Tuning a nanobody against a bacterial tyrosine phosphatase

A protein surface that mixes greasy side chains with charged ones poses an awkward problem: a binder has to cover the former without burying the latter unpaired. The surface here belonged to the low molecular weight protein-tyrosine-phosphatase ptp from Bacillota, and the binder was a nanobody. Every structure below, and every gain or loss in binding, was a computational estimate rather than a measurement.

Target sequence: MKILLVCTGNTCRSPMAEGILKRLLPDCDISSAGIATQDGLSASENALLAMSEIGIDISAHKSRRISGDDAQNSDLILCMTRGHKMFFNNVKGNTFTLGEFAGVDEEVSDPYGAELDEYRACRDQLQRLLEIIAEKIKTQE

Starting nanobody: QVQLVESGGGLVQVGGSLRLSCVVSGSVSRMLVMGWYRQAPGKRREMVADIIVGGTTIYAGSVKGRFTISRDNAKKTSYLQMNNVKPEDTGVYYCRLLSRRIYWGQGTQVTVSS

Modelled complex:
């Protein structure tokens, strides 16, 4: 199963989400991309620090801009916000926010430009949502 | 082989009600999202409603408050209750399943007459 995680820049939220979900679903093909970014950027320093605190190394991450083929080539697309979801038009019927898929009414706010504590809060929110999502994916086996 | 079979389509008067059913047959390991899509003549296929495992529902704005999607996991069935139908609801209604891949039914015609 191929899962794509999406945020704006692919340097903060979606790299952290990718790291978490890879650990929860090691048998899935998990990647991330950004709607408005350029290729090859590193994850932000605060994202790296926040993730290292829970034993996940995302230092090899390089940003990627979303391509026209990503919707077609993905089985599931998980977005941080409704704004990201609207970018895809859900034409294939495979695009949801993390909150929608988890069954909770929340979006994942952008920590860009904030201090490490904001990145920790974002990481903890992502962990909680992705644990719910991973259990839904596994229990359908 | 996974197959989706729609039923319940037909002719309905404006303001009336209709209930569509979709039964999933075959071995399916993951029923993550069941949904209903529709296509009017000369139009693109559009989402009508989705129901996610766990019960969360999503509706197109044009049907919110009038249509209700539900699922029965034990029967591997989704339902679309269509109330207060309008002429613009006319079209072919397709059942869709998101599992390890996307599966589509063959469609059922709904025609709203004035």
């Amino acid at each position: 199963m191929k899962i794509l995680l999406v945020c704006t820049g692919n340097t903060c939220r979606s790299p952290m989400a990718e790291g978490i979900l890879k650990r929860l679903l090691p048998d899935c093909d998990i990647s991330s991309a950004g709607i408005a970014t350029q290729d090859g950027l590193s994850a932000s320093e605060n994202a790296l620090l926040a993730m290292s605190e829970i034993g996940i190394d995302i230092s090899a991450h390089k940003s990627r801009r979303i391509s026209g083929d990503d919707a077609q080539n993905s089985d599931l697309i998980l977005c941080m916000t409704r704004g990201h979801k609207m970018f895809f038009n859900n034409v294939k019927g495979n695009t949801f926010t993390l909150g929608e898929f988890a069954g909770v009414d929340e979006e994942v706010s952008d920590p860009y430009g904030a201090e490490l504590d904001e990145y920790r809060a974002c990481r903890d929110q992502l962990q909680r949502l992705l644990e719910i999502i991973a259990e839904k994916i596994k229990t359908q086996e | 082989q996974v197959q989706l079979v729609e039923s319940g389509g037909g002719l309905v008067q404006v303001g009336g009600s209709l209930r569509l059913s979709c039964v999933v047959s075959g071995s399916v390991s993951r029923m993550l999202v069941m949904g209903w899509y529709r296509q009017a003549p000369g139009k693109r296929r559009e989402m009508v409603a989705d129901i996610i495992v766990g019960g969360t529902t999503i509706y197109a704005g044009s049907v919110k408050g009038r249509f209700t999607i539900s699922r029965d996991n034990a029967k591997k069935t989704s339902y679309l209750q269509m109330n207060n139908v309008k002429p613009e609801d006319t079209g072919v209604y397709y059942c869709r399943l998101l599992s390890r891949r996307i599966y589509w039914g063959q469609g059922t015609q709904v025609t709203v007459s004035s």

Numbering runs sequentially along each chain, without an antibody scheme. All mutations were in the binder, and each candidate was compared with the template, meaning the best design up to that point. The first template had no reliably modelled binding position.

1. Given L32→M in CDR1 and V53→F in CDR2, the binder was predicted to bind worse. Both mutations kept hydrophobic character, one adding flexibility and the other an aromatic ring. Neither version docked convincingly, so no contacts could explain the difference.

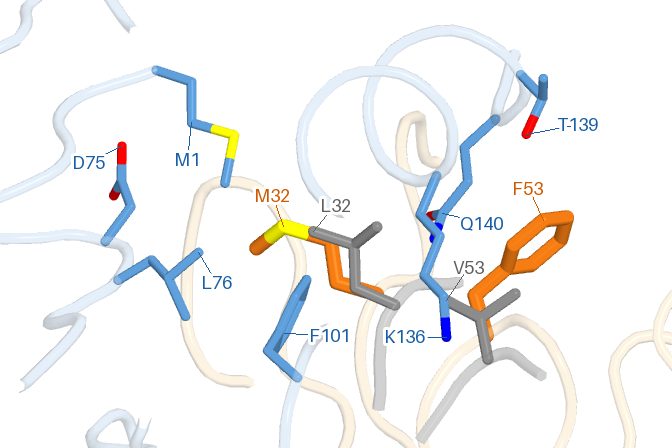
L32→M and V53→F near target M1, F101 and K136, with old side chains gray, new ones orange and target residues blue. These views use one predicted model apiece and draw its polar contacts as dashes; the text follows the consensus of the predictions, so the two can differ.

2. The V33→L substitution in CDR1 reduced predicted affinity. Leucine reaches one carbon further than valine, but the complex remained too uncertain to say whether size was the trouble.

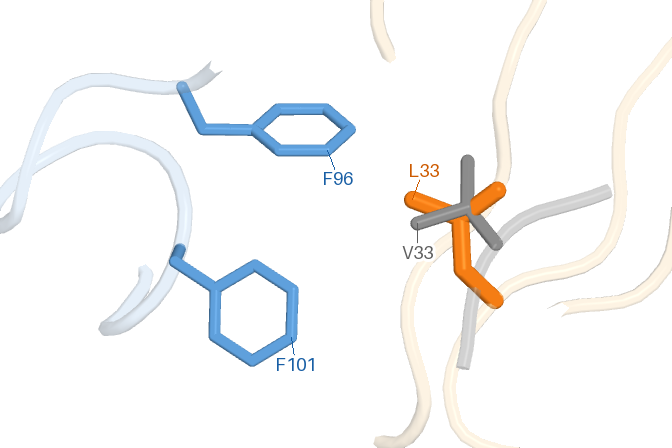
V33→L beside target F96 and F101.

3. After S29→H in CDR1 and I52→F in CDR2, the modelled interface was plausibly less stable. Adding a ring to each loop still gave no dependable placement, and the starting sequence remained the template.

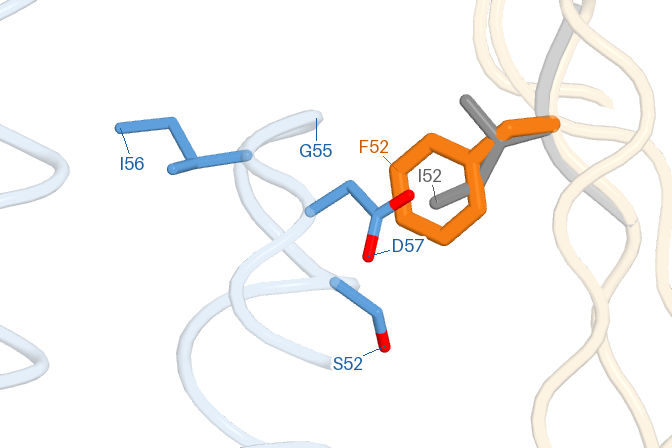
I52→F near target S52, G55, I56 and D57, with the old binder overlaid on the new pose.

4. Binding-wise, the variant with L32→G in CDR1 and T56→M in CDR2 was predicted to be impaired. It removed a hydrophobic side chain from one loop and added one to the other, again leaving no trustworthy contacts to interpret.

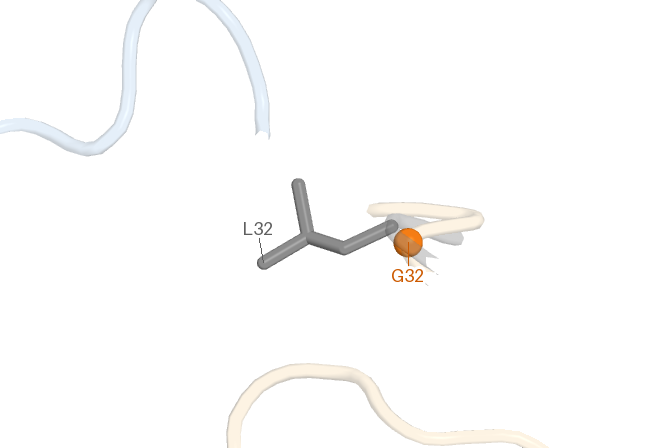
L32→G, with the old binder overlaid on the new pose and no target residue near enough to draw.

5. With I58→L in CDR2 and R100→K in CDR3, the binder was expected to bind better. A credible complex appeared, in which L58 lay against target F96 and E100, while binder K100 only grazed target D75. Leucine's shape may have suited that aromatic ring and the glutamate's carbon stem, though neither mutation was tested alone. Both entered the template.

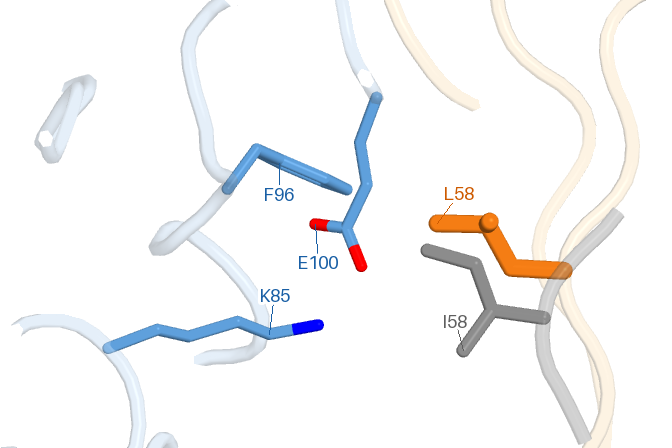
I58→L with target K85, F96 and E100.

6. The S29→Y and L32→A substitutions in CDR1 sharply reduced predicted affinity. S29 had only brushed target Q140, whereas L32 had rested on target M1, and the candidate lost its defined placement. Trimming the leucine could have removed useful hydrophobic contact, but the bulky tyrosine could also have interfered.

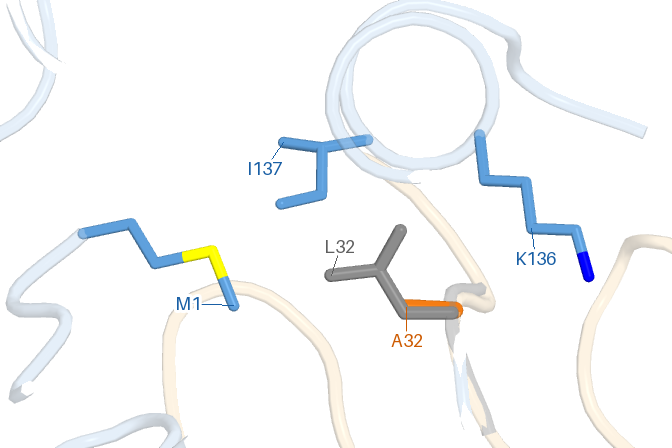
L32→A near target M1, K136 and I137, overlaid on the earlier design's pose.

7. After R96→H in CDR3, the modelled interface was plausibly far more stable. Arginine had simply leaned on target G93, while histidine kept that contact and also hydrogen-bonded to the G93 backbone. Glycine leaves its main chain accessible, which probably suited a compact polar ring better than a long, charged side chain. H96 joined the template.

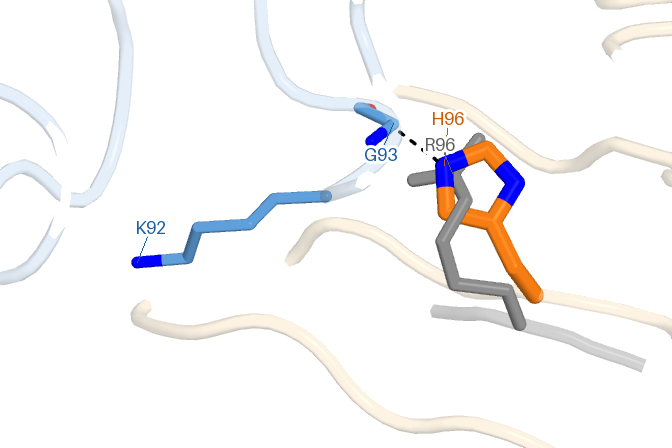
R96→H beside target K92 and G93.

8. Binding-wise, the L32→I variant was computed to be impaired. Leucine had contacted target M1 and I137, whereas isoleucine kept I137 but exchanged M1 for target F101. Elsewhere, binder V33 picked up target F101 and binder I102 reached target D75, while binder R30 lost target Q140. The new contacts evidently did not compensate, suggesting that side-chain shape mattered at this CDR1 position.

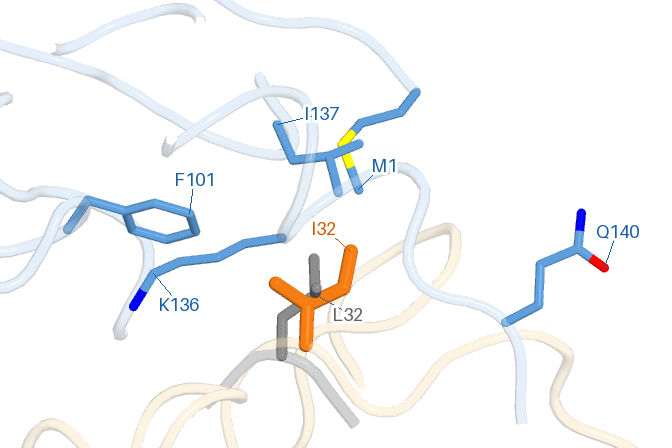
L32→I among target M1, F101, K136, I137 and Q140.

9. Given R30→L in CDR1 and the reversion L58→I in CDR2, the binder was predicted to bind much worse. R30 had lain along target T139 and Q140, and L58 against target F96 and E100. The candidate had no reliable docking position. Either losing a long polar side chain near the target's C-terminus or restoring isoleucine could have been responsible.

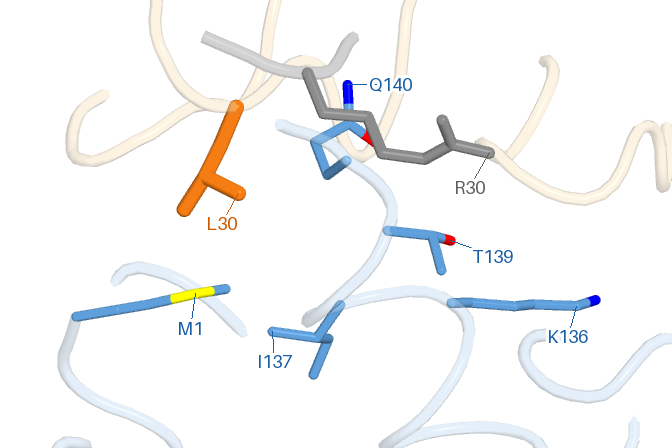
R30→L near target K136, I137, T139 and Q140.

10. The R30→H and I102→L substitutions greatly reduced predicted affinity. R30's contacts with target T139 and Q140, and those of I102 in CDR3 with target K92 and N94, gave way to an uncertain complex. Histidine, like leucine before it, lacks arginine's reach, but the altered branching at 102 was an equally possible cause.

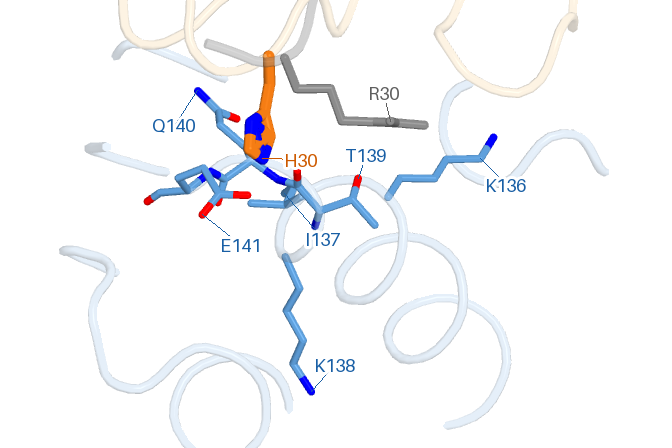
R30→H beside target residues K136 through E141, overlaid on the earlier design's pose.

11. After L32→F in CDR1 and S99→Y in CDR3, the modelled interface was plausibly far less stable. L32 had nestled against target M1 and I137, with S99 just skimming M1. The candidate did not settle convincingly, perhaps because the added rings crowded the space around that methionine.

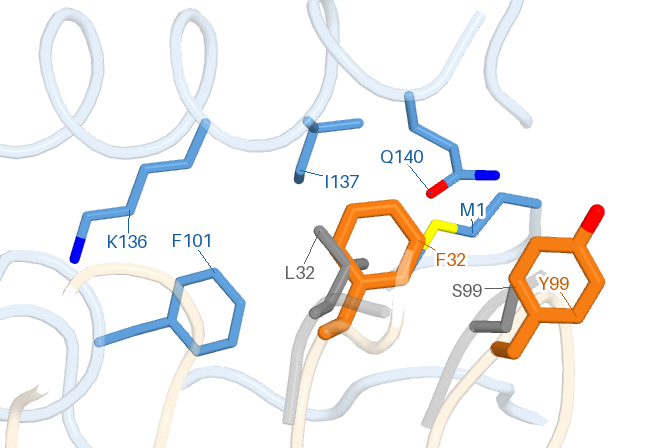
L32→F and S99→Y near target M1, F101 and I137.

12. Binding-wise, the variant with I52→E in CDR2 and I102→Y in CDR3 was predicted to be severely impaired. I52 had covered target F96 and F101, and I102 had touched target K92 and N94. No credible arrangement remained. Burying a carboxylate against phenylalanines would be costly, although the tyrosine's share of the loss was unknown.

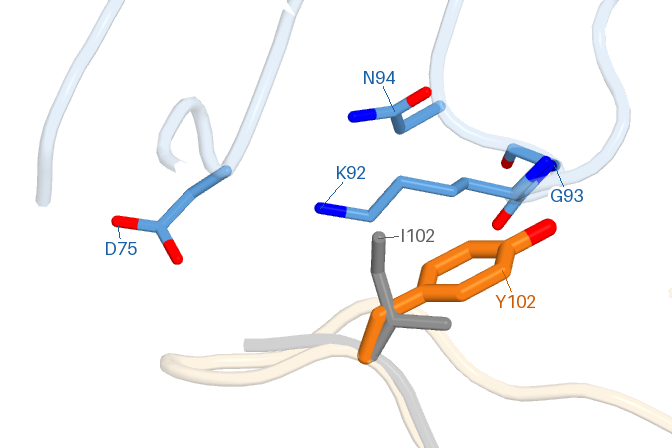
I102→Y near target D75, K92, G93 and N94, overlaid on the earlier design's pose.

13. With H96→Q alone, the binder was expected to bind much worse. Histidine had both touched target G93 and hydrogen-bonded to its backbone, while the glutamine variant could not be placed with confidence. Glutamine and arginine can also donate hydrogen bonds, so histidine's advantage probably lay in the shape and rigidity of its ring.

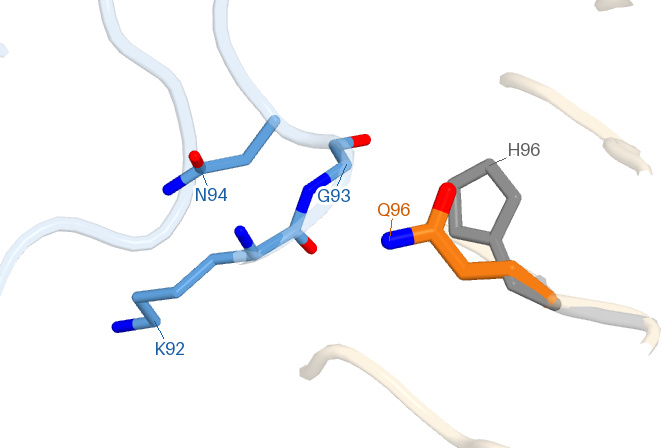
H96→Q near target K92, G93 and N94, overlaid on the earlier design's pose.

14. The V53→Y and S99→D substitutions strongly reduced predicted affinity. V53 in CDR2 had pressed against target K136 and hydrogen-bonded to it through the binder's backbone, while S99 in CDR3 had barely reached target M1. The docking became uncertain. Tyrosine may have displaced that backbone, or aspartate may have been unwelcome beside methionine.

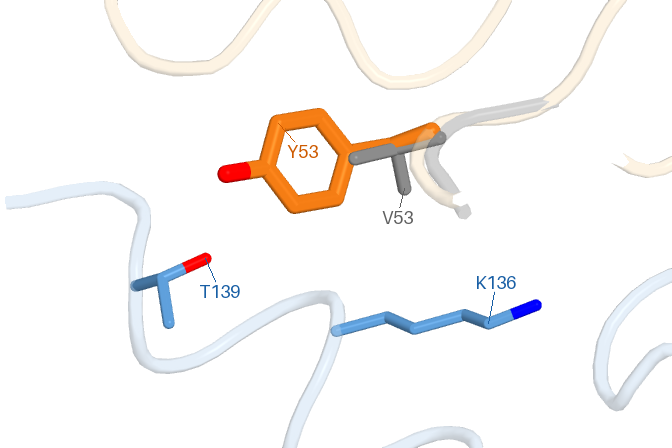
V53→Y beside target K136 and T139, overlaid on the earlier design's pose.

15. After T56→N in CDR2 and S99→A in CDR3, the modelled interface was plausibly more stable. Threonine had only rested on target G103. Asparagine kept that contact and added hydrogen bonds to target K136 and the backbone of target E100, as suits an amide that both accepts and donates. A99 grazed target M1 just as serine had. N56 therefore seemed the likelier contributor, though it was not isolated, and both mutations were kept.

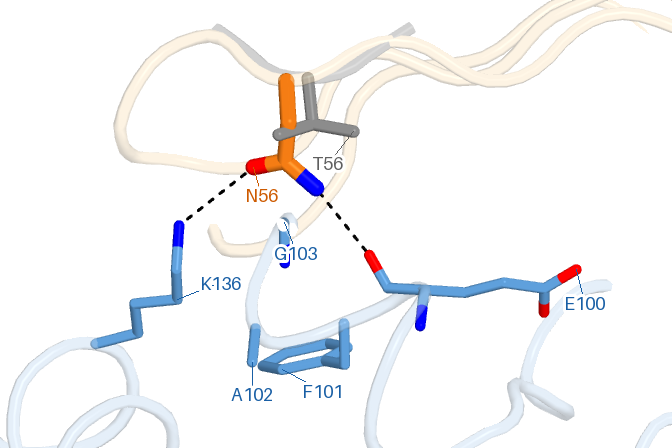
T56→N among target E100, F101, A102, G103 and K136.

That candidate was the best overall, carrying T56→N, I58→L, R96→H, S99→A and R100→K. It was predicted to bind far better than the starting nanobody, with moderate confidence in the modelled interface.

Final nanobody: QVQLVESGGGLVQVGGSLRLSCVVSGSVSRMLVMGWYRQAPGKRREMVADIIVGGNTLYAGSVKGRFTISRDNAKKTSYLQMNNVKPEDTGVYYCHLLAKRIYWGQGTQVTVSS

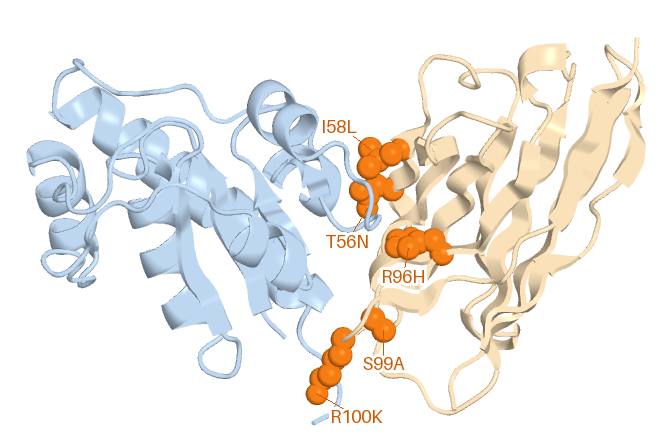
The final complex, with the target pale blue, the binder pale orange and side chains that differ from the start as orange spheres.

For this target, the predictions favored aliphatic side chains over its hydrophobic residues: binder V33, I52 and L58 on target F96, with I52 also covering target F101, and binder L32 on target M1 and I137. They favored compact polar groups at exposed backbone, most clearly binder H96 at target G93 and probably binder N56 at target E100. Target K136 drew hydrogen bonds from binder N56, the main chain of binder V53 and, through its own backbone, binder R30. At the target's N90–N94 loop, binder framework Y37 hydrogen-bonded to N90, framework W104 lay against K92, and CDR3 residue I102 contacted K92 and N94.

On the binder, the predictions argued most directly against glutamine or arginine at 96, isoleucine at 32 and, before any reliable complex existed, leucine at 33. Paired mutations more tentatively favored keeping R30 and I102, leaving 99 small and neutral, and avoiding a charge at 52 or aromatic bulk at 32, 52 and 53.